Client: The target is an ABM domain-containing protein from Mycobacteriaceae: MAITVLLELRFKPESVAAARELFGRALQDTRNFEGNLVTDVIIDEADEAHWIIYERWDSVEHDEAYRAFRAAEGRLVDLPALLAEPAVKTRYLDSDV

The starting nanobody, numbered sequentially along the chain, is: QVQLQESGGGLVQAGGSLRLSCAASAATFSDYIMGWYRQAPGKERAAAAAAGPSGASNAADSVKGRFTISRDNAKNTVYLQMNSLKPEDTAVYYCAALSDSEIVWSYWGQGTQVTVSS

In silico complex, binder last:
């Protein structure tokens, strides 16, 4: 069953350009990863350092496989230094409301 | 407040095998991504393998096909089976844990030395 993931990122103000370069490359892997349906970067109108990565995955298992990739071969070693605070990832289910 | 303790390191000849274990003290171990990292002399700590809560796993290209990560959620333990060991696998191996809601590793073990002799 398809799911939505929101990854909330708050970058250091001086690191926004580096973040764009990093995610410009990294999200190519994400969009090509098995089970990725959508990956969009949306940026807070009032704060260019505040991003949401909107993702849809075919299943929880596809999301978990992608996260394991990012924990090992696909690790973004430069990402932690760009963040002003820890990133937050939340998984959401679809609703019929 | 997760404590991680590695074991199983040692000296082994090239071509040999070792199995590392990492015991975790977390009540919610099954919610964490578990990983093995290694740091060779003079190098930065690098990922070797990781496994998610349901067992989905990934390994770095340099060890793919030789190292297998597995986990036993009932025993709060993650393993690294290392086969066909090479001298370049010599490193301190660290167990690490990451909450599924985070992308920065939250907890690290103290490390276990693996030495592969030629």
């Amino acid at each position: 069953m398809a799911i939505t993931v929101l990854l909330e990122l708050r970058f250091k103000p001086e690191s926004v350009a580096a973040a764009r370069e990093l995610f410009g490359r990294a999200l190519q892997d994400t969009r090509n990863f098995e089970g990725n349906l959508v990956t969009d970067v949306i940026i807070d109108e009032a704060d260019e350092a505040h991003w949401i990565i909107y993702e849809r995955w075919d299943s929880v298992e596809h999301d978990e496989a992608y996260r394991a990739f990012r924990a090992a071969e696909g690790r973004l070693v430069d990402l932690p230094a760009l963040l002003a605070e820890p990133a937050v990832k939340t998984r959401y289910l679809d609703s019929d409301v | 407040q997760v404590q991680l303790q590695e074991s199983g390191g040692g000296l082994v000849q090239a071509g040999g095998s070792l199995r590392l274990s990492c015991a975790a003290s977390a009540a919610t171990f099954s919610d964490y991504i578990m990983g093995w990292y290694r740091q060779a002399p003079g190098k930065e700590r690098a990922a070797a393998a990781a496994a998610g809560p349901s067992g989905a796993s990934n390994a770095a290209d340099s060890v793919k096909g030789r190292f297998t990560i597995s986990r036993d959620n009932a025993k709060n333990t993650v393993y690294l089976q290392m086969n066909s060991l090479k001298p370049e696998d010599t490193a301190v191996y660290y167990c690490a844990a990451l909450s599924d809601s985070e992308i920065v590793w939250s907890y690290w073990g103290q490390g276990t030395q693996v030495t592969v002799s030629s």

Consultant: All structures and binding outcomes here are computed, not measured.

Client: What does A50G+E102M do? The binder's A50, in CDR2, rests on target A71, while E102, in CDR3, grazes target A87.

Consultant: Computed binding goes down sharply, and no reliable pose emerges. Glycine removes the methyl group against A71 and may loosen the backbone, but losing the charge at 102 could also matter.

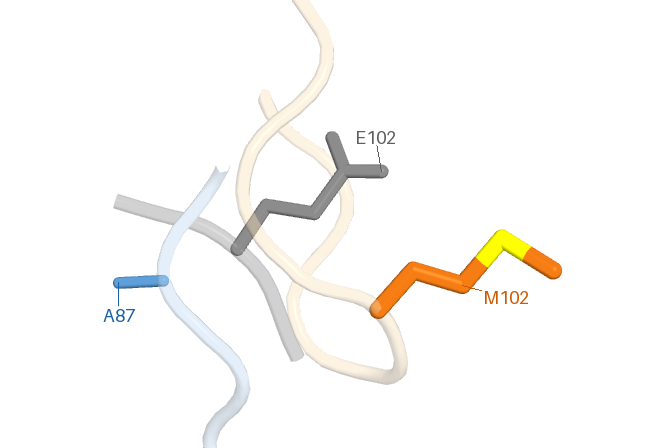
E102M near target A87, overlaid on the earlier pose, with the old side chain gray, the new one orange and target residues blue. Throughout, dashed lines are the polar contacts of just the one model drawn; some don't hold up in repeat predictions, and the text doesn't count them.

Client: And S57I+I103F? In CDR2, S57 skims target A68; in CDR3, I103 packs against target L79 and A87.

Consultant: The pair is predicted to be harmful, and the binder's placement becomes uncertain. An aromatic ring may fit poorly where isoleucine sat, though the mutations cannot be separated.

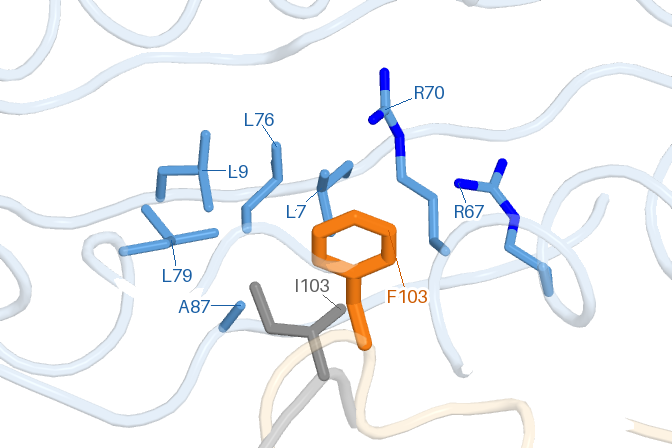
I103F with target residues including L7, L79 and A87.

Client: What about S57D+I103L, at those same contacts?

Consultant: Predicted binding is much weaker, with no dependable pose. Leucine keeps isoleucine's size but branches differently, so shape may matter. Alternatively, aspartate may be unwelcome near the target's acidic helix.

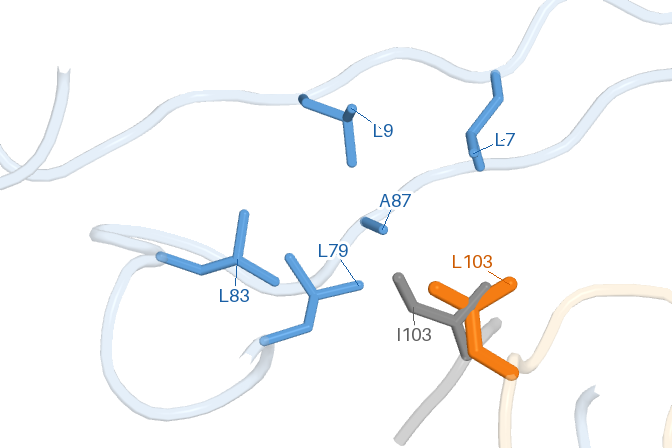
I103L with target residues including L79, L83 and A87.

Client: How does A50Y+I103V fare, changing the residues on target A71 and on L79 and A87?

Consultant: It is computed to be highly unfavorable, and the model cannot settle on a complex. Tyrosine may crowd A71, while valine may fall short of the hydrophobic patch.

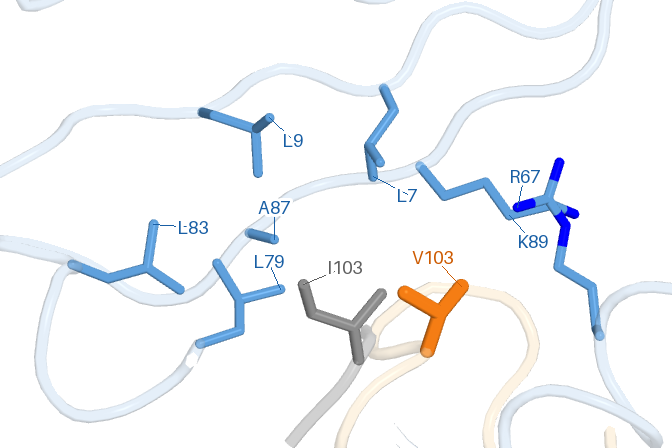
I103V with target residues including L79, A87 and K89.

Client: Suppose it is P53I+I103V instead? P53, in CDR2, only brushes target E64.

Consultant: The modelled interaction gets far weaker, again without a trustworthy pose. Every mutant replacing I103 has lost ground, which suggests isoleucine suits that patch, but each carries another mutation. Here, removing proline could reshape CDR2.

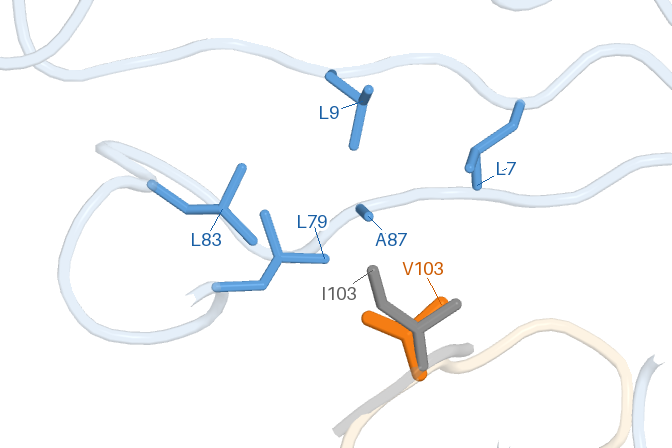
I103V with target residues including L9, L79 and A87.

Client: What of A56I+W105F? A56, in CDR2, lies against target E64 and A65, and W105, in CDR3, against target A71.

Consultant: Computed binding goes up, making this the current lead. I56 keeps alanine's contacts and reaches target E61, while F105 still covers A71. Binder P53 now packs on E64, although binder D100 loses its salt bridge to target R91. Fuller coverage of the helix may explain the gain, but either mutation could contribute.

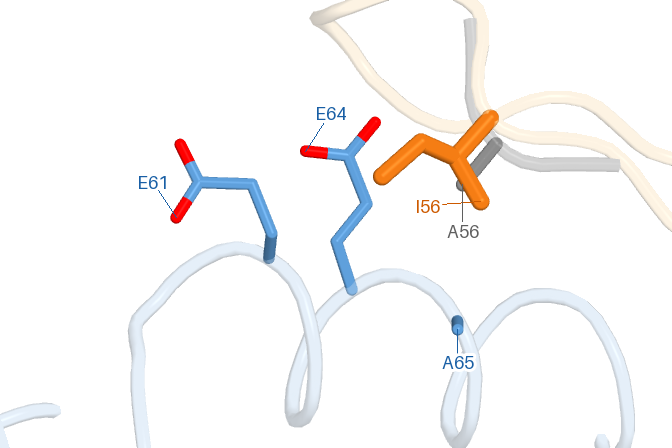
A56I with target E61, E64 and A65.

Client: On that lead, what about N58L+S101W? N58, in CDR2, packs against target A68, F69 and A72 and hydrogen-bonds to E73's backbone. S101, in CDR3, pairs backbone to backbone with target K89.

Consultant: This is predicted to be very harmful, leaving the pose unresolved. Leucine cannot make asparagine's side-chain hydrogen bond, and tryptophan's bulk could disrupt the pairing with the target strand.

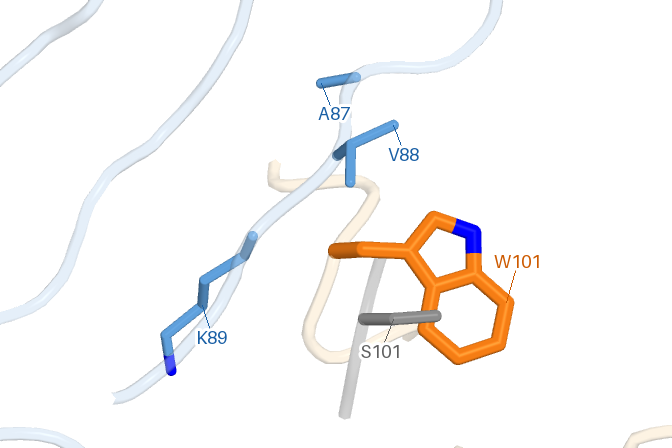
S101W with target A87, V88 and K89.

Client: And I33S+I56Y? I33, in CDR1, lightly touches target R67 and A71; I56 covers target E61, E64 and A65.

Consultant: Predicted binding is far weaker, with no convincing placement. Serine gives up hydrophobic surface, and tyrosine may be too large at 56.

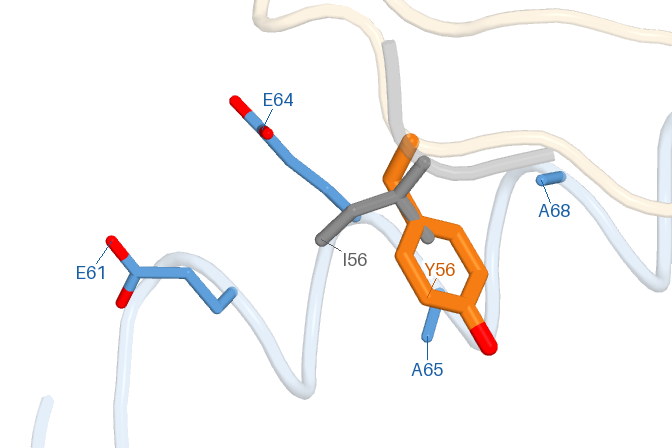
I56Y with target E61, E64, A65 and A68.

Client: How about S54G+I56Q? Besides I56's helix contacts, this involves S54 in CDR2, whose side chain and backbone hydrogen-bond to target E64.

Consultant: It is predicted to be harmless but brings no gain, so the current lead stays. G54 hardly meets E64, Q56 keeps E64 and A65 but not E61, and binder P53 slips off E64. Serine's hydrogen bonds may be dispensable, or glutamine may compensate in a way the contacts do not show.

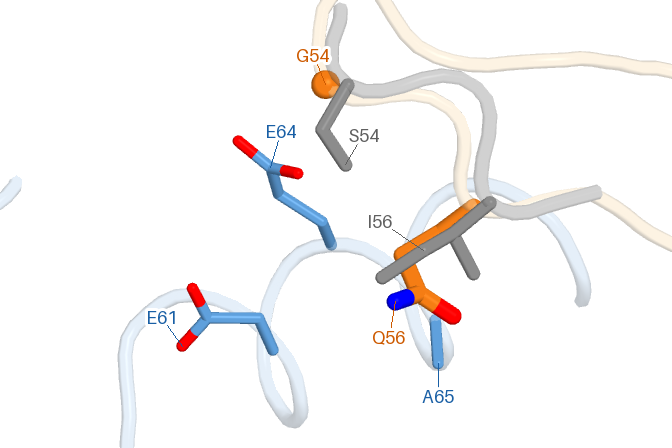
I56Q and S54G with target E61, E64 and A65.

Client: What happens with G52P+I56F? G52, also in CDR2, makes only glancing contact with target E64, which I56 packs against.

Consultant: The modelled interaction gets weaker. P52 packs on target E64 and A68, binder A50 reaches A68, and binder G55's backbone bonds to E64. However, F56 merely grazes A65 and A68, and binder I103 leaves target L79. The lost packing seems to outweigh the additions.

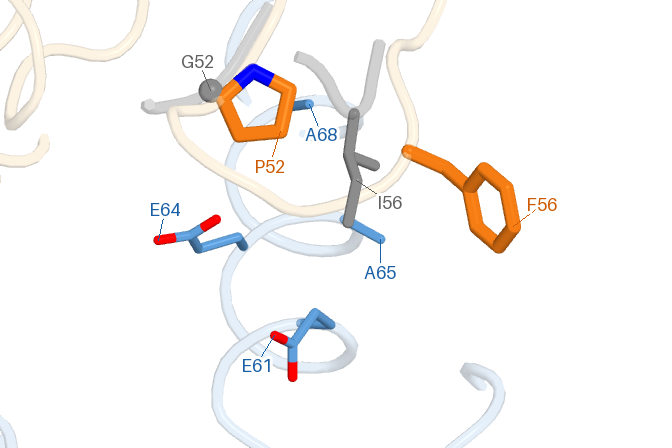
I56F and G52P with target E61, E64, A65 and A68.

Client: And S54N+F105Y, where serine bonds to target E64 and phenylalanine rests on target A71?

Consultant: Together they are computed to be unfavorable. N54 packs on E64 and keeps a side-chain hydrogen bond, but the backbone bond goes, as does binder P53's packing. Y105 trades packing on A71 for a bond to its backbone, perhaps a poor exchange at a nonpolar spot.

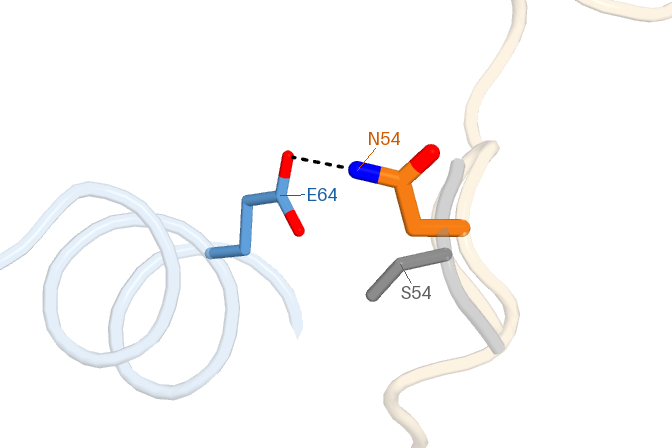
S54N with target E64.

Client: What about T28D+I33Y in CDR1? T28 has no lasting target contact, and I33 just skims target R67 and A71.

Consultant: Predicted binding is stronger, and this becomes the current lead. Y33 packs against target E64 and R67, and backbone hydrogen bonds appear from binder I56 to E64 and from binder D100 to target K89. D28 makes no steady contact, so the ring lying along those long side chains is the likelier cause, though it is not tested alone.

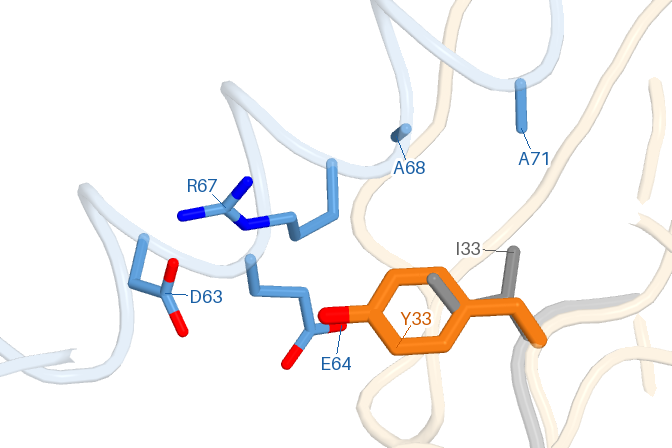
I33Y with target residues including E64, R67 and A68.

Client: From there, what does E102T+F105W do? E102 grazes target A87, and F105 sits on target A71.

Consultant: Computed binding goes down. Both new residues keep the old contacts. Binder Y33 gains target A68 and framework Y37 bonds to target R75, but binder D100 loses its backbone bond to K89. The contacts do not clearly explain the decline.

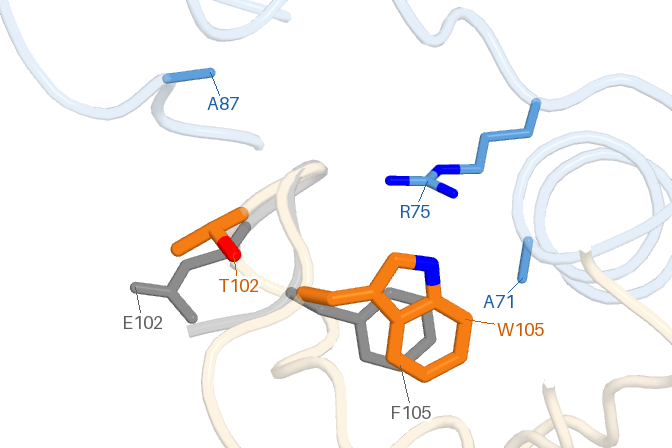
F105W and E102T with target A71, R75 and A87.

Client: And S54H+D100S? S54 hydrogen-bonds to target E64, and D100, in CDR3, bonds through its backbone to target K89.

Consultant: The combination is computed to be strongly unfavorable. H54 keeps serine's bonds and adds packing, but S100 scarcely reaches K89. Binder I56 also loses its backbone bond to E64, and framework D61 stops packing on target E73. Removing a negative charge near target K89 and R91 is a plausible cause.

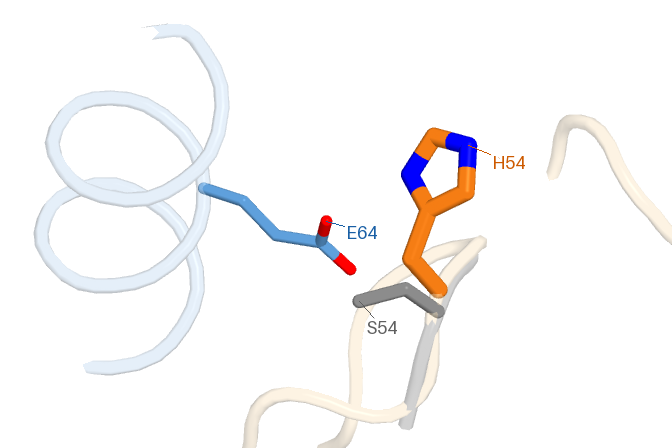
S54H with target E64.

Client: What about G52A+L98F? G52 brushes target E64, while L98, in CDR3, has no consistent target contact.

Consultant: The pair is predicted to be helpful and joins the current lead. A52 packs on E64 and F98 reaches target A71, although binder Y33, P53 and I56 give up contacts with E64. The methyl group and the ring probably fill spare room along the helix.

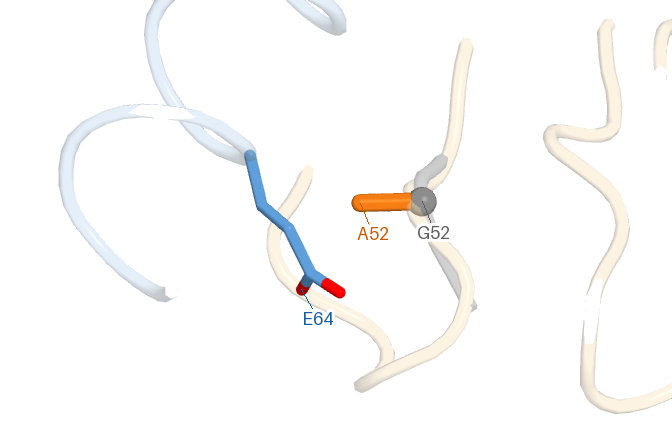
G52A with target E64.

Client: And A52V+I56L on that lead? A52 sits against target E64, and I56 against target E61 and A65.

Consultant: The modelled interaction gets much weaker, and no credible pose remains. Valine's branching may be awkward at 52, or leucine may fit the helix differently.

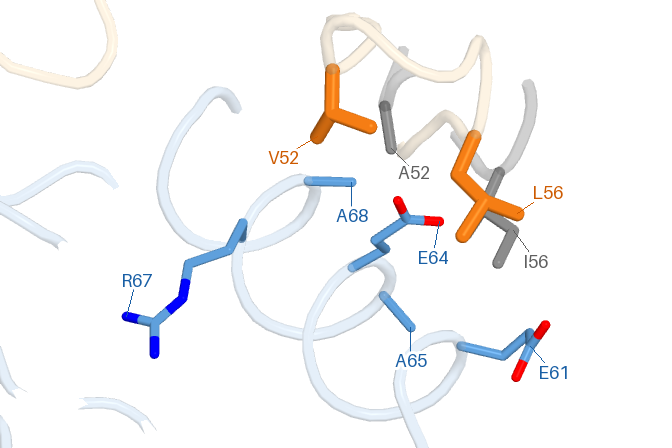
I56L and A52V with target residues including E61, E64 and A65.

Client: Which design is best overall?

Consultant: The one carrying T28D+I33Y+G52A+A56I+L98F+W105F. It has a confidently modelled interface and far stronger predicted binding than the start: QVQLQESGGGLVQAGGSLRLSCAASAADFSDYYMGWYRQAPGKERAAAAAAAPSGISNAADSVKGRFTISRDNAKNTVYLQMNSLKPEDTAVYYCAAFSDSEIVFSYWGQGTQVTVSS

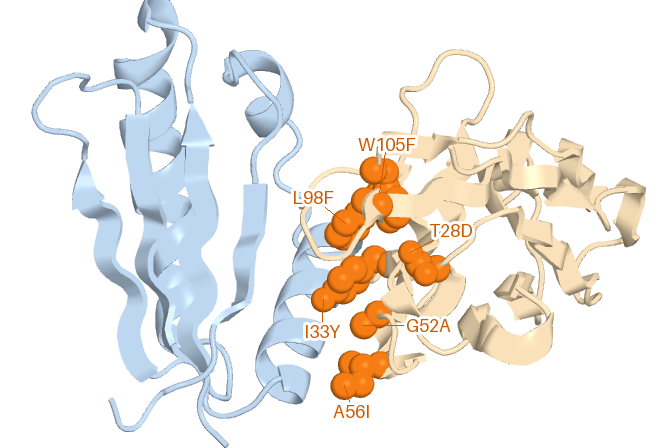
The final complex, with the target pale blue, the binder pale orange and side chains that differ from the start as orange spheres.

Client: So what does this target want from a binder?

Consultant: The predictions favor close packing along its E61 to A71 helix: binder alanines at 50 and 52, isoleucine at 56, tyrosine at 33 against R67, and phenylalanines at 98 and 105 over A71. Binder S54, N58 and Y37 supply hydrogen bonds to target E64, E73 and A71, though S54 appears negotiable.

At the target strand, they favor binder D100, salt-bridged to K89 and R91 in the final model, and a small S101 pairing with K89's backbone. Hydrophobic I103 meets target L7, A87 and K89, and V104 covers target P80.

They argue against aromatics at 50, 56 or 101, proline or valine at 52, and replacing N58, D100 or I103. Because the mutations come in pairs, each individual preference remains an inference.